The surface that this minibinder covers on its target, a spore coat protein from Bacillales, is a mostly helical face where hydrophobic side chains lie beside polar and charged ones, with an acidic loop at one edge. The binder has 77 residues and lays two helices and part of a loop against it. The structures and effects on binding described here are a model's predictions, presumably reasonable ones, and none has been measured.

Target sequence: MLLPSTDTGLLTSHLEAHDGLISTVKMHLKEVENPFLHHLLSVKLKTMQSHVSVMLEMIDPDKNDFSEVPPLEELSNSTSSEEKKQKAATEMEIHLALQAKATTQSMAMDNFISALKMKNPEVKTAHVEMALQQMQLLKEVTTFLKENEAEVTPFSNPDEQRKVLEHFRHMRRE

Starting binder: GRRRRRRRRGGFTEEELQELQDLFNEKAADYNQKYQQLLAQPDSPERQKQLDDLNATFRDDSSSFQAFMADARAELQ

This is the structural model for those sequences.
Amino acid sequence: MLLPSTDTGLLTSHLEAHDGLISTVKMHLKEVENPFLHHLLSVKLKTMQSHVSVMLEMIDPDKNDFSEVPPLEELSNSTSSEEKKQKAATEMEIHLALQAKATTQSMAMDNFISALKMKNPEVKTAHVEMALQQMQLLKEVTTFLKENEAEVTPFSNPDEQRKVLEHFRHMRRE
Amino acid sequence: GRRRRRRRRGGFTEEELQELQDLFNEKAADYNQKYQQLLAQPDSPERQKQLDDLNATFRDDSSSFQAFMADARAELQ
């Protein structure tokens, strides 16, 4: 089907963002050993991949329709949370979860904005569903952080701060 | 002095939030249609599981949407 130019432009922007974020989450999954965080990031990855699949159908001019957004994979918080909590999250894993929280929130907001700006009614409604799935992931990442961050200090570590300082010190040299 | 604002902070006007509410109401109508289609089928354990899954999904969607709307309205002030 042919789309309004606005809708094609917004879909292109979403696809570009998903390309980068999918690569990032794949990288993070290689470093995560906490089983609860690993599952959350795996569901986030599969969710982004499912949204890409639906968006590719939307933009295909030779298709007359696109698939409904698939249901979000079950996050299983209540049934397996006791077993997953046996392994405390590392400081690095907490930072990865904070990044996942920020990116999931940003993607939810971007999807709501697209639902407002897009013209095709079915594409608009699909972006509301995509936004709501991101909101559900956001809730679960936030719950993970609360369960692992109840008394955690929000300070970064000196090595991270030192790396940032050294990388950008050149801007103050003169 | 009055400083120039680039774009409203928080991202959404009341008109935009109303449009999002209307879109969510379309999802609610679709949910109700799917629910009624399942009720028209013979009672079975499979039908009951599908009804339970549909209700859980819509409840989660509704909760997430209301949380988003509450946050977005608080930013409007």
């Amino acid at each position: 089907m042919l789309l309004p130019s606005t809708d094609t432009g917004l879909l292109t922007s979403h696809l570009e963002a998903h390309d980068g974020l999918i690569s990032t989450v794949k990288m993070h999954l290689k470093e995560v050993e906490n089983p609860f965080l690993h599952h959350l990031l795996s569901v986030k990855l599969k969710t982004m991949q499912s949204h890409v699949s639906v968006m590719l159908e939307m933009i295909d001019p030779d298709k007359n329709d696109f698939s409904e957004v698939p249901p979000l994979e079950e996050l299983s918080n209540s049934t397996s949370s006791e077993e997953k909590k046996q392994k405390a999250a590392t400081e690095m894993e907490i930072h990865l979860a904070l990044q996942a929280k920020a990116t999931t929130q940003s993607m939810a907001m971007d999807n709501f904005i697209s639902a407002l700006k897009m013209k095709n009614p079915e594409v608009k409604t699909a972006h509301v569903e995509m936004a709501l799935q991101q909101m559900q992931l956001l809730k679960e990442v936030t719950t993970f952080l609360k369960e692992n961050e109840a008394e955690v200090t929000p300070f970064s570590n000196p090595d991270e701060q030192r790396k940032v300082l050294e990388h950008f010190r050149h801007m103050r040299r003169e | 002095g009055r400083r120039r604002r680039r774009r409203r902070r928080g991202g959404f006007t009341e008109e935009e939030l109303q449009e999002l509410q209307d879109l969510f109401n379309e999802k609610a109508a679709d949910y109700n249609q799917k629910y009624q289609q399942l009720l028209a089928q013979p009672d079975s354990p499979e039908r009951q599981k599908q009804l339970d899954d549909l209700n859980a999904t819509f409840r989660d969607d509704s909760s997430s949407f209301q949380a988003f709307m509450a946050d977005a309205r608080a930013e409007l002030q």

Each step makes substitutions in the template, meaning the best binder so far, and is judged against it.

The first step is Ala56Arg/Asp61Tyr, in the binder's second helix. Ala56 has no lasting contact, while Asp61 lies against the target's Leu132 and close to the like charge of Glu129. The pair is predicted to be helpful and becomes the template. Tyr61 hydrogen-bonds to the target's Glu129 and Gln133 and rests against both, as well as Leu132 and Gln136; Arg56 only grazes Glu74. Replacing a repelled carboxylate with a ring that can donate a hydrogen bond probably matters most, although the substitutions are not tested separately.

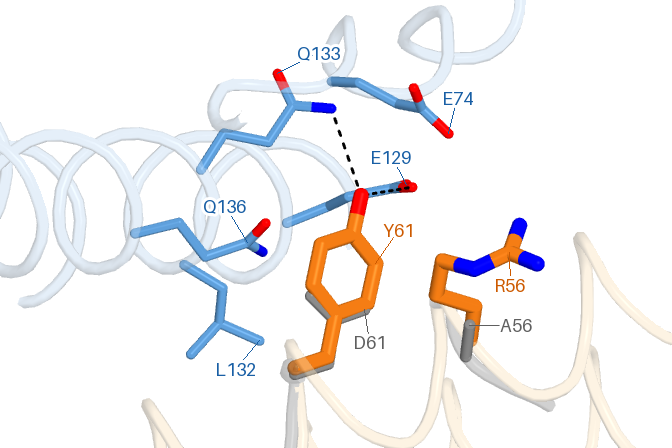
Asp61Tyr and Ala56Arg near the target's Glu74, Glu129, Leu132, Gln133 and Gln136, with old side chains gray, new ones orange and target residues blue. In every panel, a dashed line is a polar contact in that particular model; some don't hold up in repeat predictions, and the text doesn't count them.

Arg7Tyr/Tyr61Ser changes a loop residue that brushes the target's Ile113, along with the new tyrosine. Predicted binding is reduced. Tyr7 finds no stable partner, and Ser61 makes only glancing contact with the target's Glu129, Leu132 and Gln136. Serine is probably too short to fill the site, though the loop substitution may contribute.

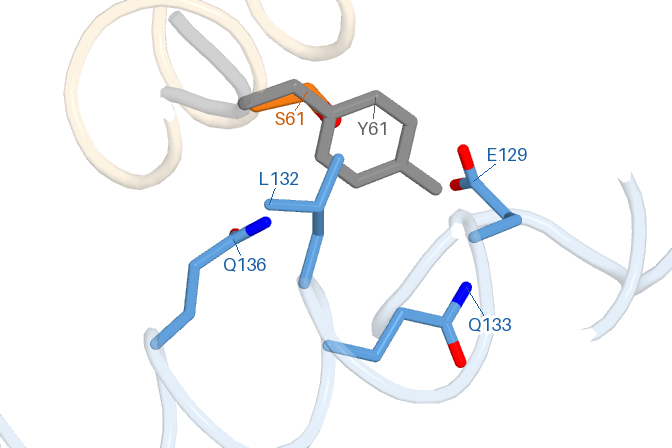
Tyr61Ser beside the target's Glu129, Leu132, Gln133 and Gln136.

Tyr61Gln replaces the same ring, with its hydrogen bonds to the target's Glu129 and Gln133, and changes nothing else. It is predicted to be very harmful. Gln61 hydrogen-bonds to Glu129 and Gln136 and still meets Leu132, but loses Gln133. Hydrogen bonding alone apparently cannot replace a broad aromatic surface, although the contacts do not explain why glutamine fares worse than the serine variant.

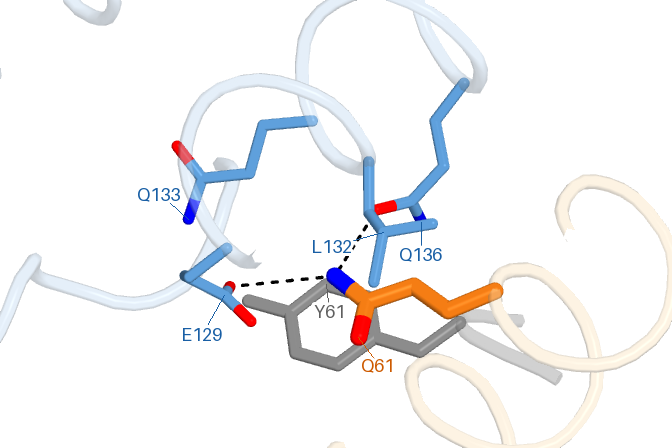
Tyr61Gln among the target's Glu129, Leu132, Gln133 and Gln136.

In the binder's first helix, Leu20Ile alters a residue seated against the target's Phe112 and Leu116. Predicted binding is greatly reduced. Isoleucine keeps both partners, but elsewhere the binder's Phe12 loses Leu116, Glu19 loses its salt bridge to Lys124, and Tyr61 no longer lies against Gln136. Branching next to the backbone may shift how the helix sits, so even an isomer can disturb a close fit.

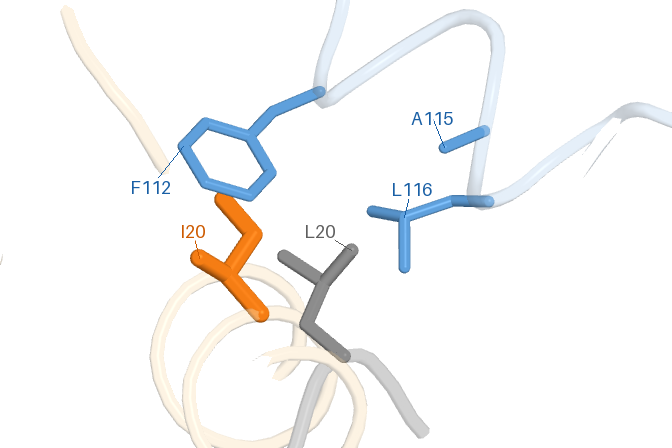
Leu20Ile with the target's Phe112, Ala115 and Leu116.

One turn earlier, Glu16Tyr replaces another side chain that leans on the target's Leu116. This is predicted to be very harmful, and the model can no longer place the binder reliably. The ring may be too bulky here, but there are no trustworthy contacts to confirm it.

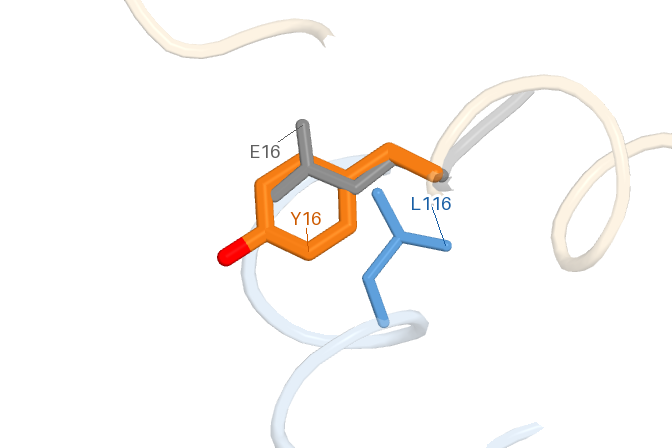
Glu16Tyr next to the target's Leu116.

The next step is Glu19Val/Leu23Asp/Tyr31Arg/Tyr61Thr. In the template, Glu19 touches the target's Leu116 and pairs with Lys124, Leu23 contacts Ala115, Lys124 and Val128, and both tyrosines hydrogen-bond to Glu129. Predicted binding is sharply reduced, with no dependable arrangement of the complex. Putting a charge at a hydrophobic contact while removing a salt bridge and the ring at 61 is plausibly too much, but no single substitution can be blamed.

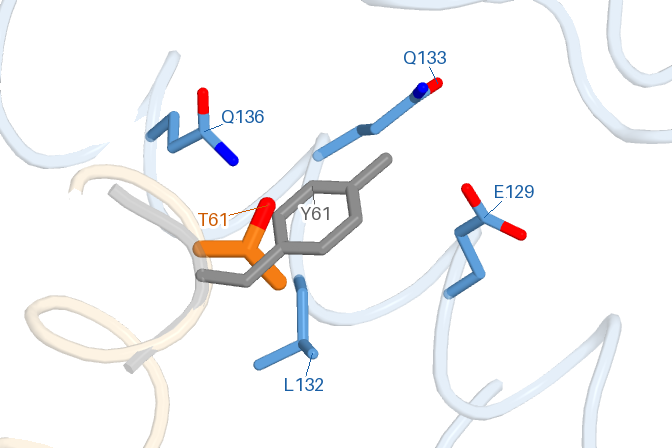
Tyr61Thr, overlaid on the template's pose, with the target's Glu129, Leu132, Gln133 and Gln136.

Phe12Asp/Phe24Arg/Tyr31Arg/Phe68Met again replaces Tyr31, together with three phenylalanines. Phe12 covers the target's Phe112, Ile113 and Leu116, Phe24 meets Leu132, and the binder's Phe68 meets Met109 and Phe112. The set is predicted to be severely harmful, and the binder's position becomes uncertain. The likely cause is the combined loss of aromatic surface, with charges introduced against hydrophobic partners.

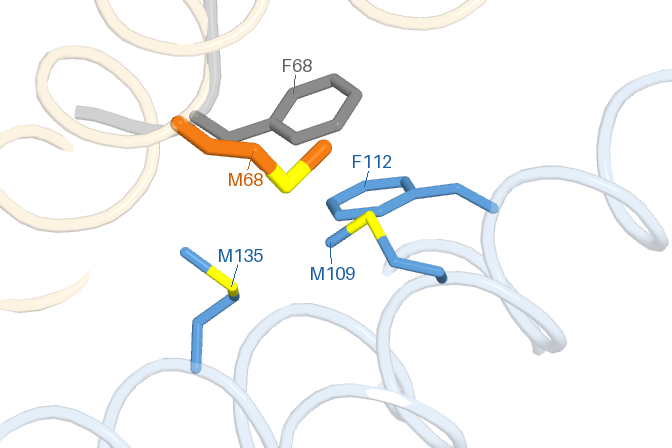
The binder's Phe68Met, overlaid on the template's pose, near the target's Met109, Phe112 and Met135.

Leu20Tyr/Arg56Leu revisits the leucine on the target's Phe112 and Leu116 and the arginine at the edge of Glu74. Predicted binding is much reduced, again without a reliable complex. Given the result with isoleucine, position 20 may accept little besides leucine's shape, although the loss of Arg56 could also count.

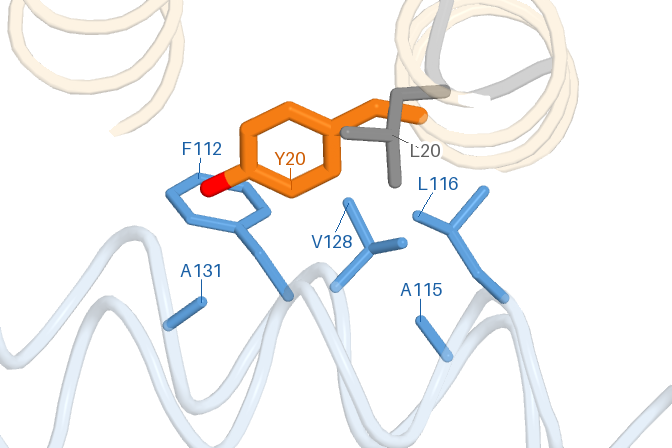
Leu20Tyr, overlaid on the template's pose, with the target's Phe112, Ala115, Leu116, Val128 and Ala131.

Leu23Glu changes only the residue lying against the target's Ala115, Lys124 and Val128. The substitution is predicted to be harmful. Glutamate still reaches Lys124 and Val128 and adds a hydrogen bond to Thr125, but gives up Ala115. That bond probably does not repay the cost of taking a carboxylate partly out of water.

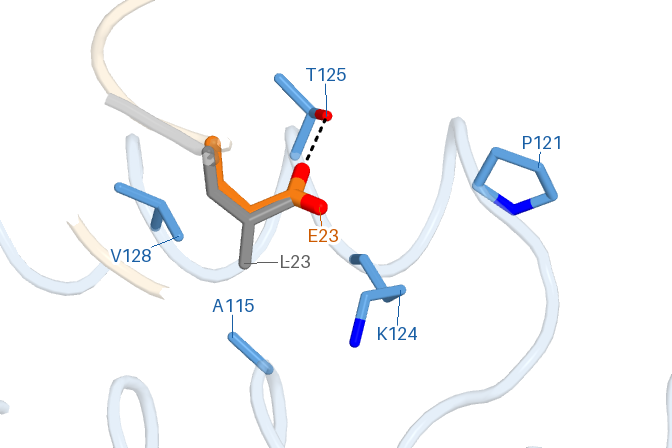
Leu23Glu among the target's Ala115, Pro121, Lys124, Thr125 and Val128.

Ser64Val, in the second helix, replaces a small polar residue that only skims the target's Leu132, Met135 and Gln136. Predicted binding is improved, and the substitution joins the template. Valine fits closely against these same residues, so its methyl groups probably fill a partly hydrophobic space that serine leaves open.

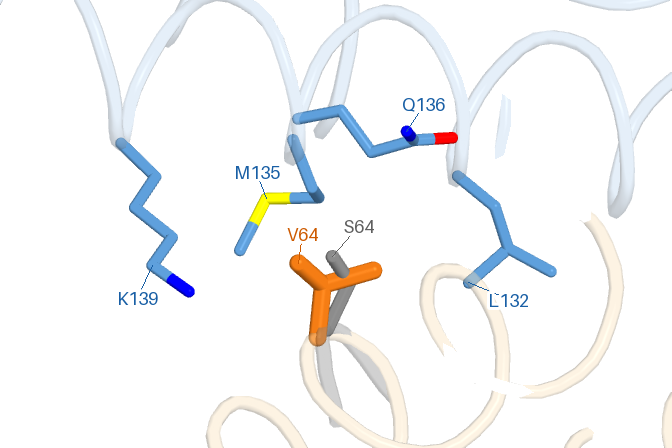
Ser64Val with the target's Leu132, Met135, Gln136 and Lys139.

Leu23Tyr/Tyr61His acts on both helices, at the leucine beside the target's Ala115, Lys124 and Val128 and the tyrosine bonded to Glu129 and Gln133. It is predicted to be very harmful, leaving no convincing placement of the binder. Tyrosine may crowd position 23, histidine may fall short of its partners at 61, or both.

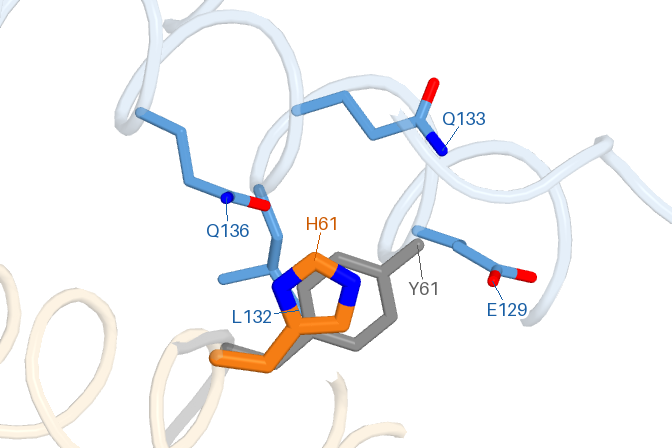
Tyr61His, overlaid on the template's pose, beside the target's Glu129, Leu132, Gln133 and Gln136.

Next comes Arg5Ala/Arg7Gly/Lys27Ile/Tyr31Lys. In the loop, Arg5 has no lasting partner and Arg7 grazes the target's Lys117. In the first helix, Lys27 forms a salt bridge and Tyr31 a hydrogen bond with the target's Glu129. The combination is predicted to be helpful, and all four substitutions are carried forward.

Ala5 and Gly7 stay clear of the target. Ile27 lies against its Thr125, Val128 and Glu129, while Lys31 takes over the salt bridge. The binder's Arg56 now pairs with Glu74 and Lys34 settles against Glu68, though Leu23 loses Ala115 and Val64 loses Leu132. The gain may come from adding hydrophobic contact while keeping a positive partner for Glu129, but the credit belongs to the group.

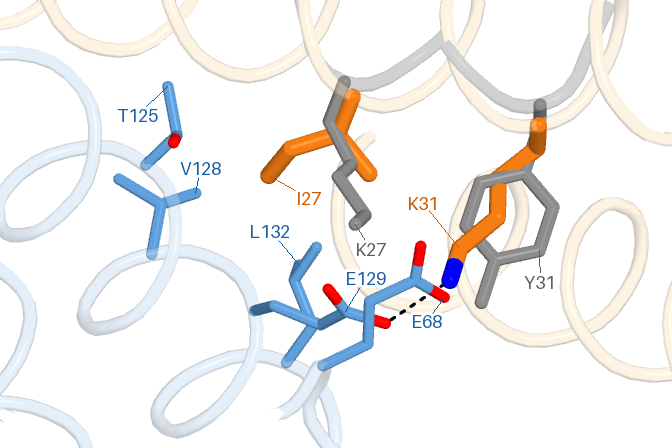
Lys27Ile and Tyr31Lys near the target's Glu68, Thr125, Val128, Glu129 and Leu132.

Asp60Ala shortens a side chain resting on the target's Gln136. Predicted binding is essentially unchanged, and the template keeps Asp60. Alanine maintains the contact, which suggests that the carboxylate adds little.

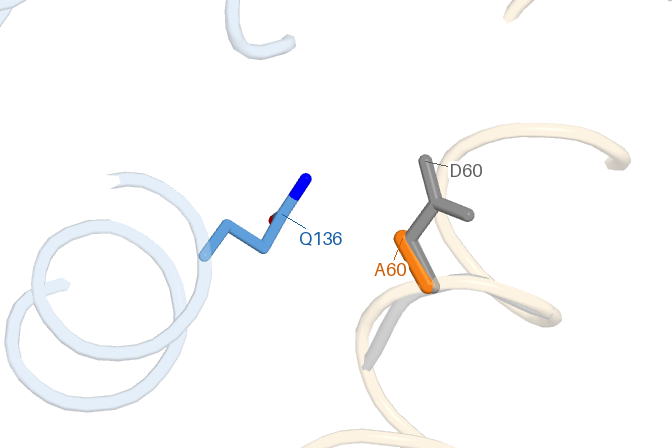
Asp60Ala beside the target's Gln136.

Glu26Arg reverses the charge of a residue touching the target's Thr125. It is predicted to be harmless, but brings no gain and is not kept. Arginine only brushes Thr125, and the binder's Asp30 is no longer near the like charge of the target's Glu68. These effects may be small or may cancel.

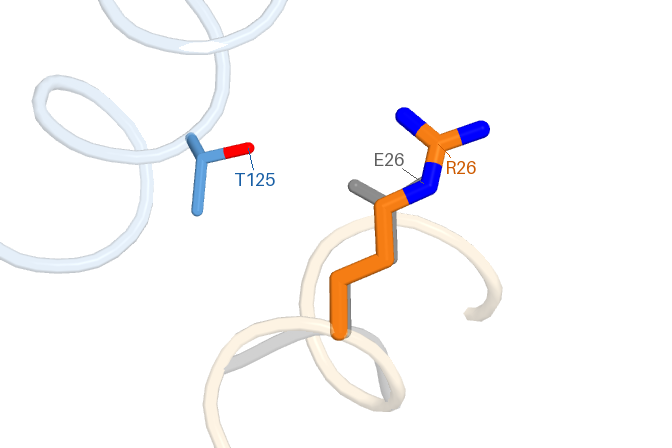
Glu26Arg next to the target's Thr125.

Glu19Val/Leu20Ala/Tyr61Pro/Phe65Leu involves the salt bridge to the target's Lys124, the leucine on Phe112 and Leu116, and two rings that meet Leu132. Predicted binding is greatly reduced, and no credible complex emerges. Smaller side chains probably leave gaps along both helices, and proline, which lacks a backbone amide hydrogen, may also distort the second.

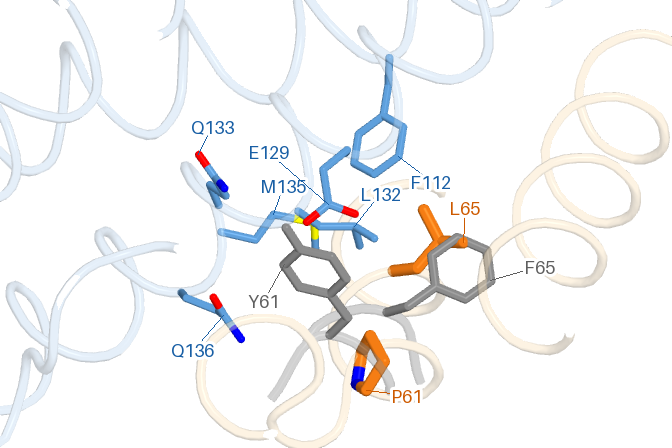
Tyr61Pro and Phe65Leu with the target's Phe112, Glu129, Leu132, Gln133, Met135 and Gln136.

The following step is Arg8Ala/Leu23Pro/Ile27Met/Arg56Phe. Arg8 rests on the target's Ile113, Leu23 on Lys124 and Val128, and Ile27 on Thr125, Val128 and Glu129; Arg56 pairs with Glu74 and hydrogen-bonds to the backbone of Leu72. The predicted effect is very harmful. Ala8 and Phe56 lose touch with the target, Met27 trades Thr125 and Val128 for Leu132, and the binder's Glu19 loses its salt bridge. Pro23 keeps leucine's partners but may bend the helix, adding to the likely cost of these losses.

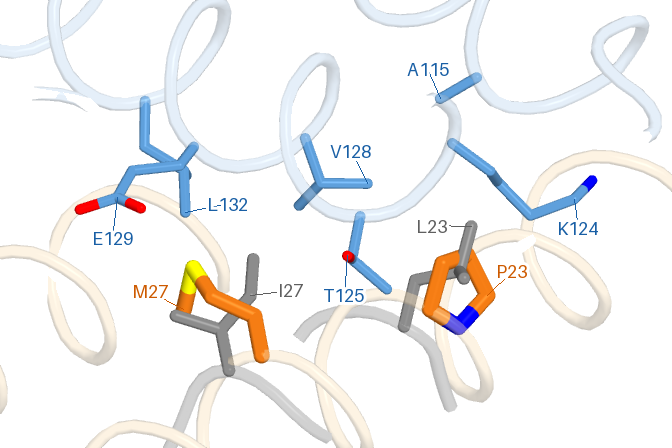
Ile27Met and Leu23Pro near the target's Ala115, Lys124, Thr125, Val128, Glu129 and Leu132.

Lys34Gln removes the charge from a residue that forms a salt bridge with the target's Glu68. Predicted binding is about unchanged, so Lys34 stays. Glutamine hydrogen-bonds to that glutamate, and the binder's Lys31 gains a salt bridge to it, which probably compensates.

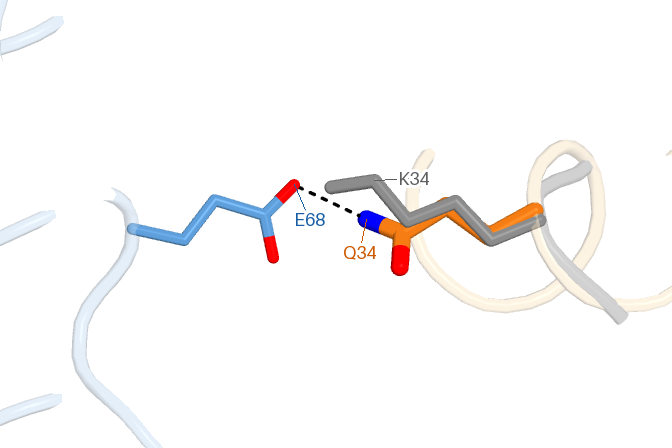
Lys34Gln beside the target's Glu68.

Glu15Ala/Gln37Asp alters two residues of the first helix that have no consistent contact with the target. The pair is predicted to be harmless, with no real benefit, and is not adopted. Neither new residue engages the target, as expected if both positions face solvent.

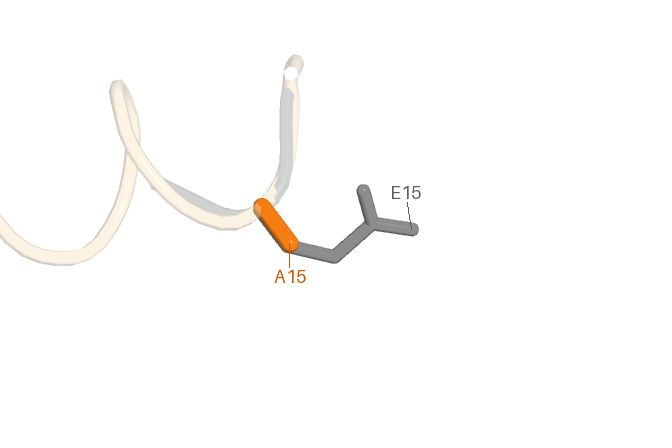
Glu15Ala, with no target residue near enough to be drawn.

The best design is therefore the template carrying Arg5Ala/Arg7Gly/Lys27Ile/Tyr31Lys/Ala56Arg/Asp61Tyr/Ser64Val. Its predicted binding is greatly improved over the start, and its interface is modelled with confidence.

Final binder: GRRRARGRRGGFTEEELQELQDLFNEIAADKNQKYQQLLAQPDSPERQKQLDDLNRTFRDYSSVFQAFMADARAELQ

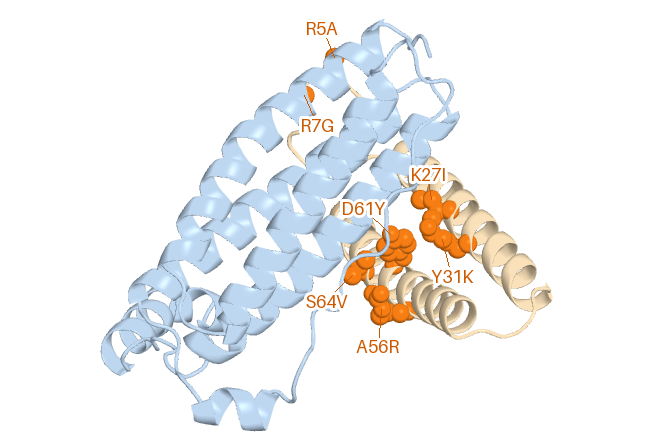
The final complex, with the target pale blue, the binder pale orange and the side chains that differ from the start as orange spheres.

On this target, the predictions favor a closely fitted hydrophobic center. The binder's Phe12, Leu20 and Phe68 gather around the target's Phe112, Leu23 and Ile27 cover Val128, and Phe24 and Phe65 meet Leu132. Leucine is preferred at 20 and 23, while the case for the phenylalanines rests on their contacts and on combined substitutions. Position 61 favors tyrosine, which supplies both a broad ring and hydrogen bonds to the target's Glu129 and Gln133, and position 64 favors a compact hydrophobic side chain against Met135 and Gln136.

Around that center, the favored design matches the target's charges: Glu19 to Lys124, Lys31 to Glu129 and Arg56 to Glu74. Binder positions 15, 26, 34, 37 and 60 tolerate the alternatives tried. The predictions argue against a bulky ring at 16, even a modest change of shape at 20, a negative charge at 23 and the loss of tyrosine at 61, and they suggest keeping charges off the hydrophobic contacts and proline out of the helices.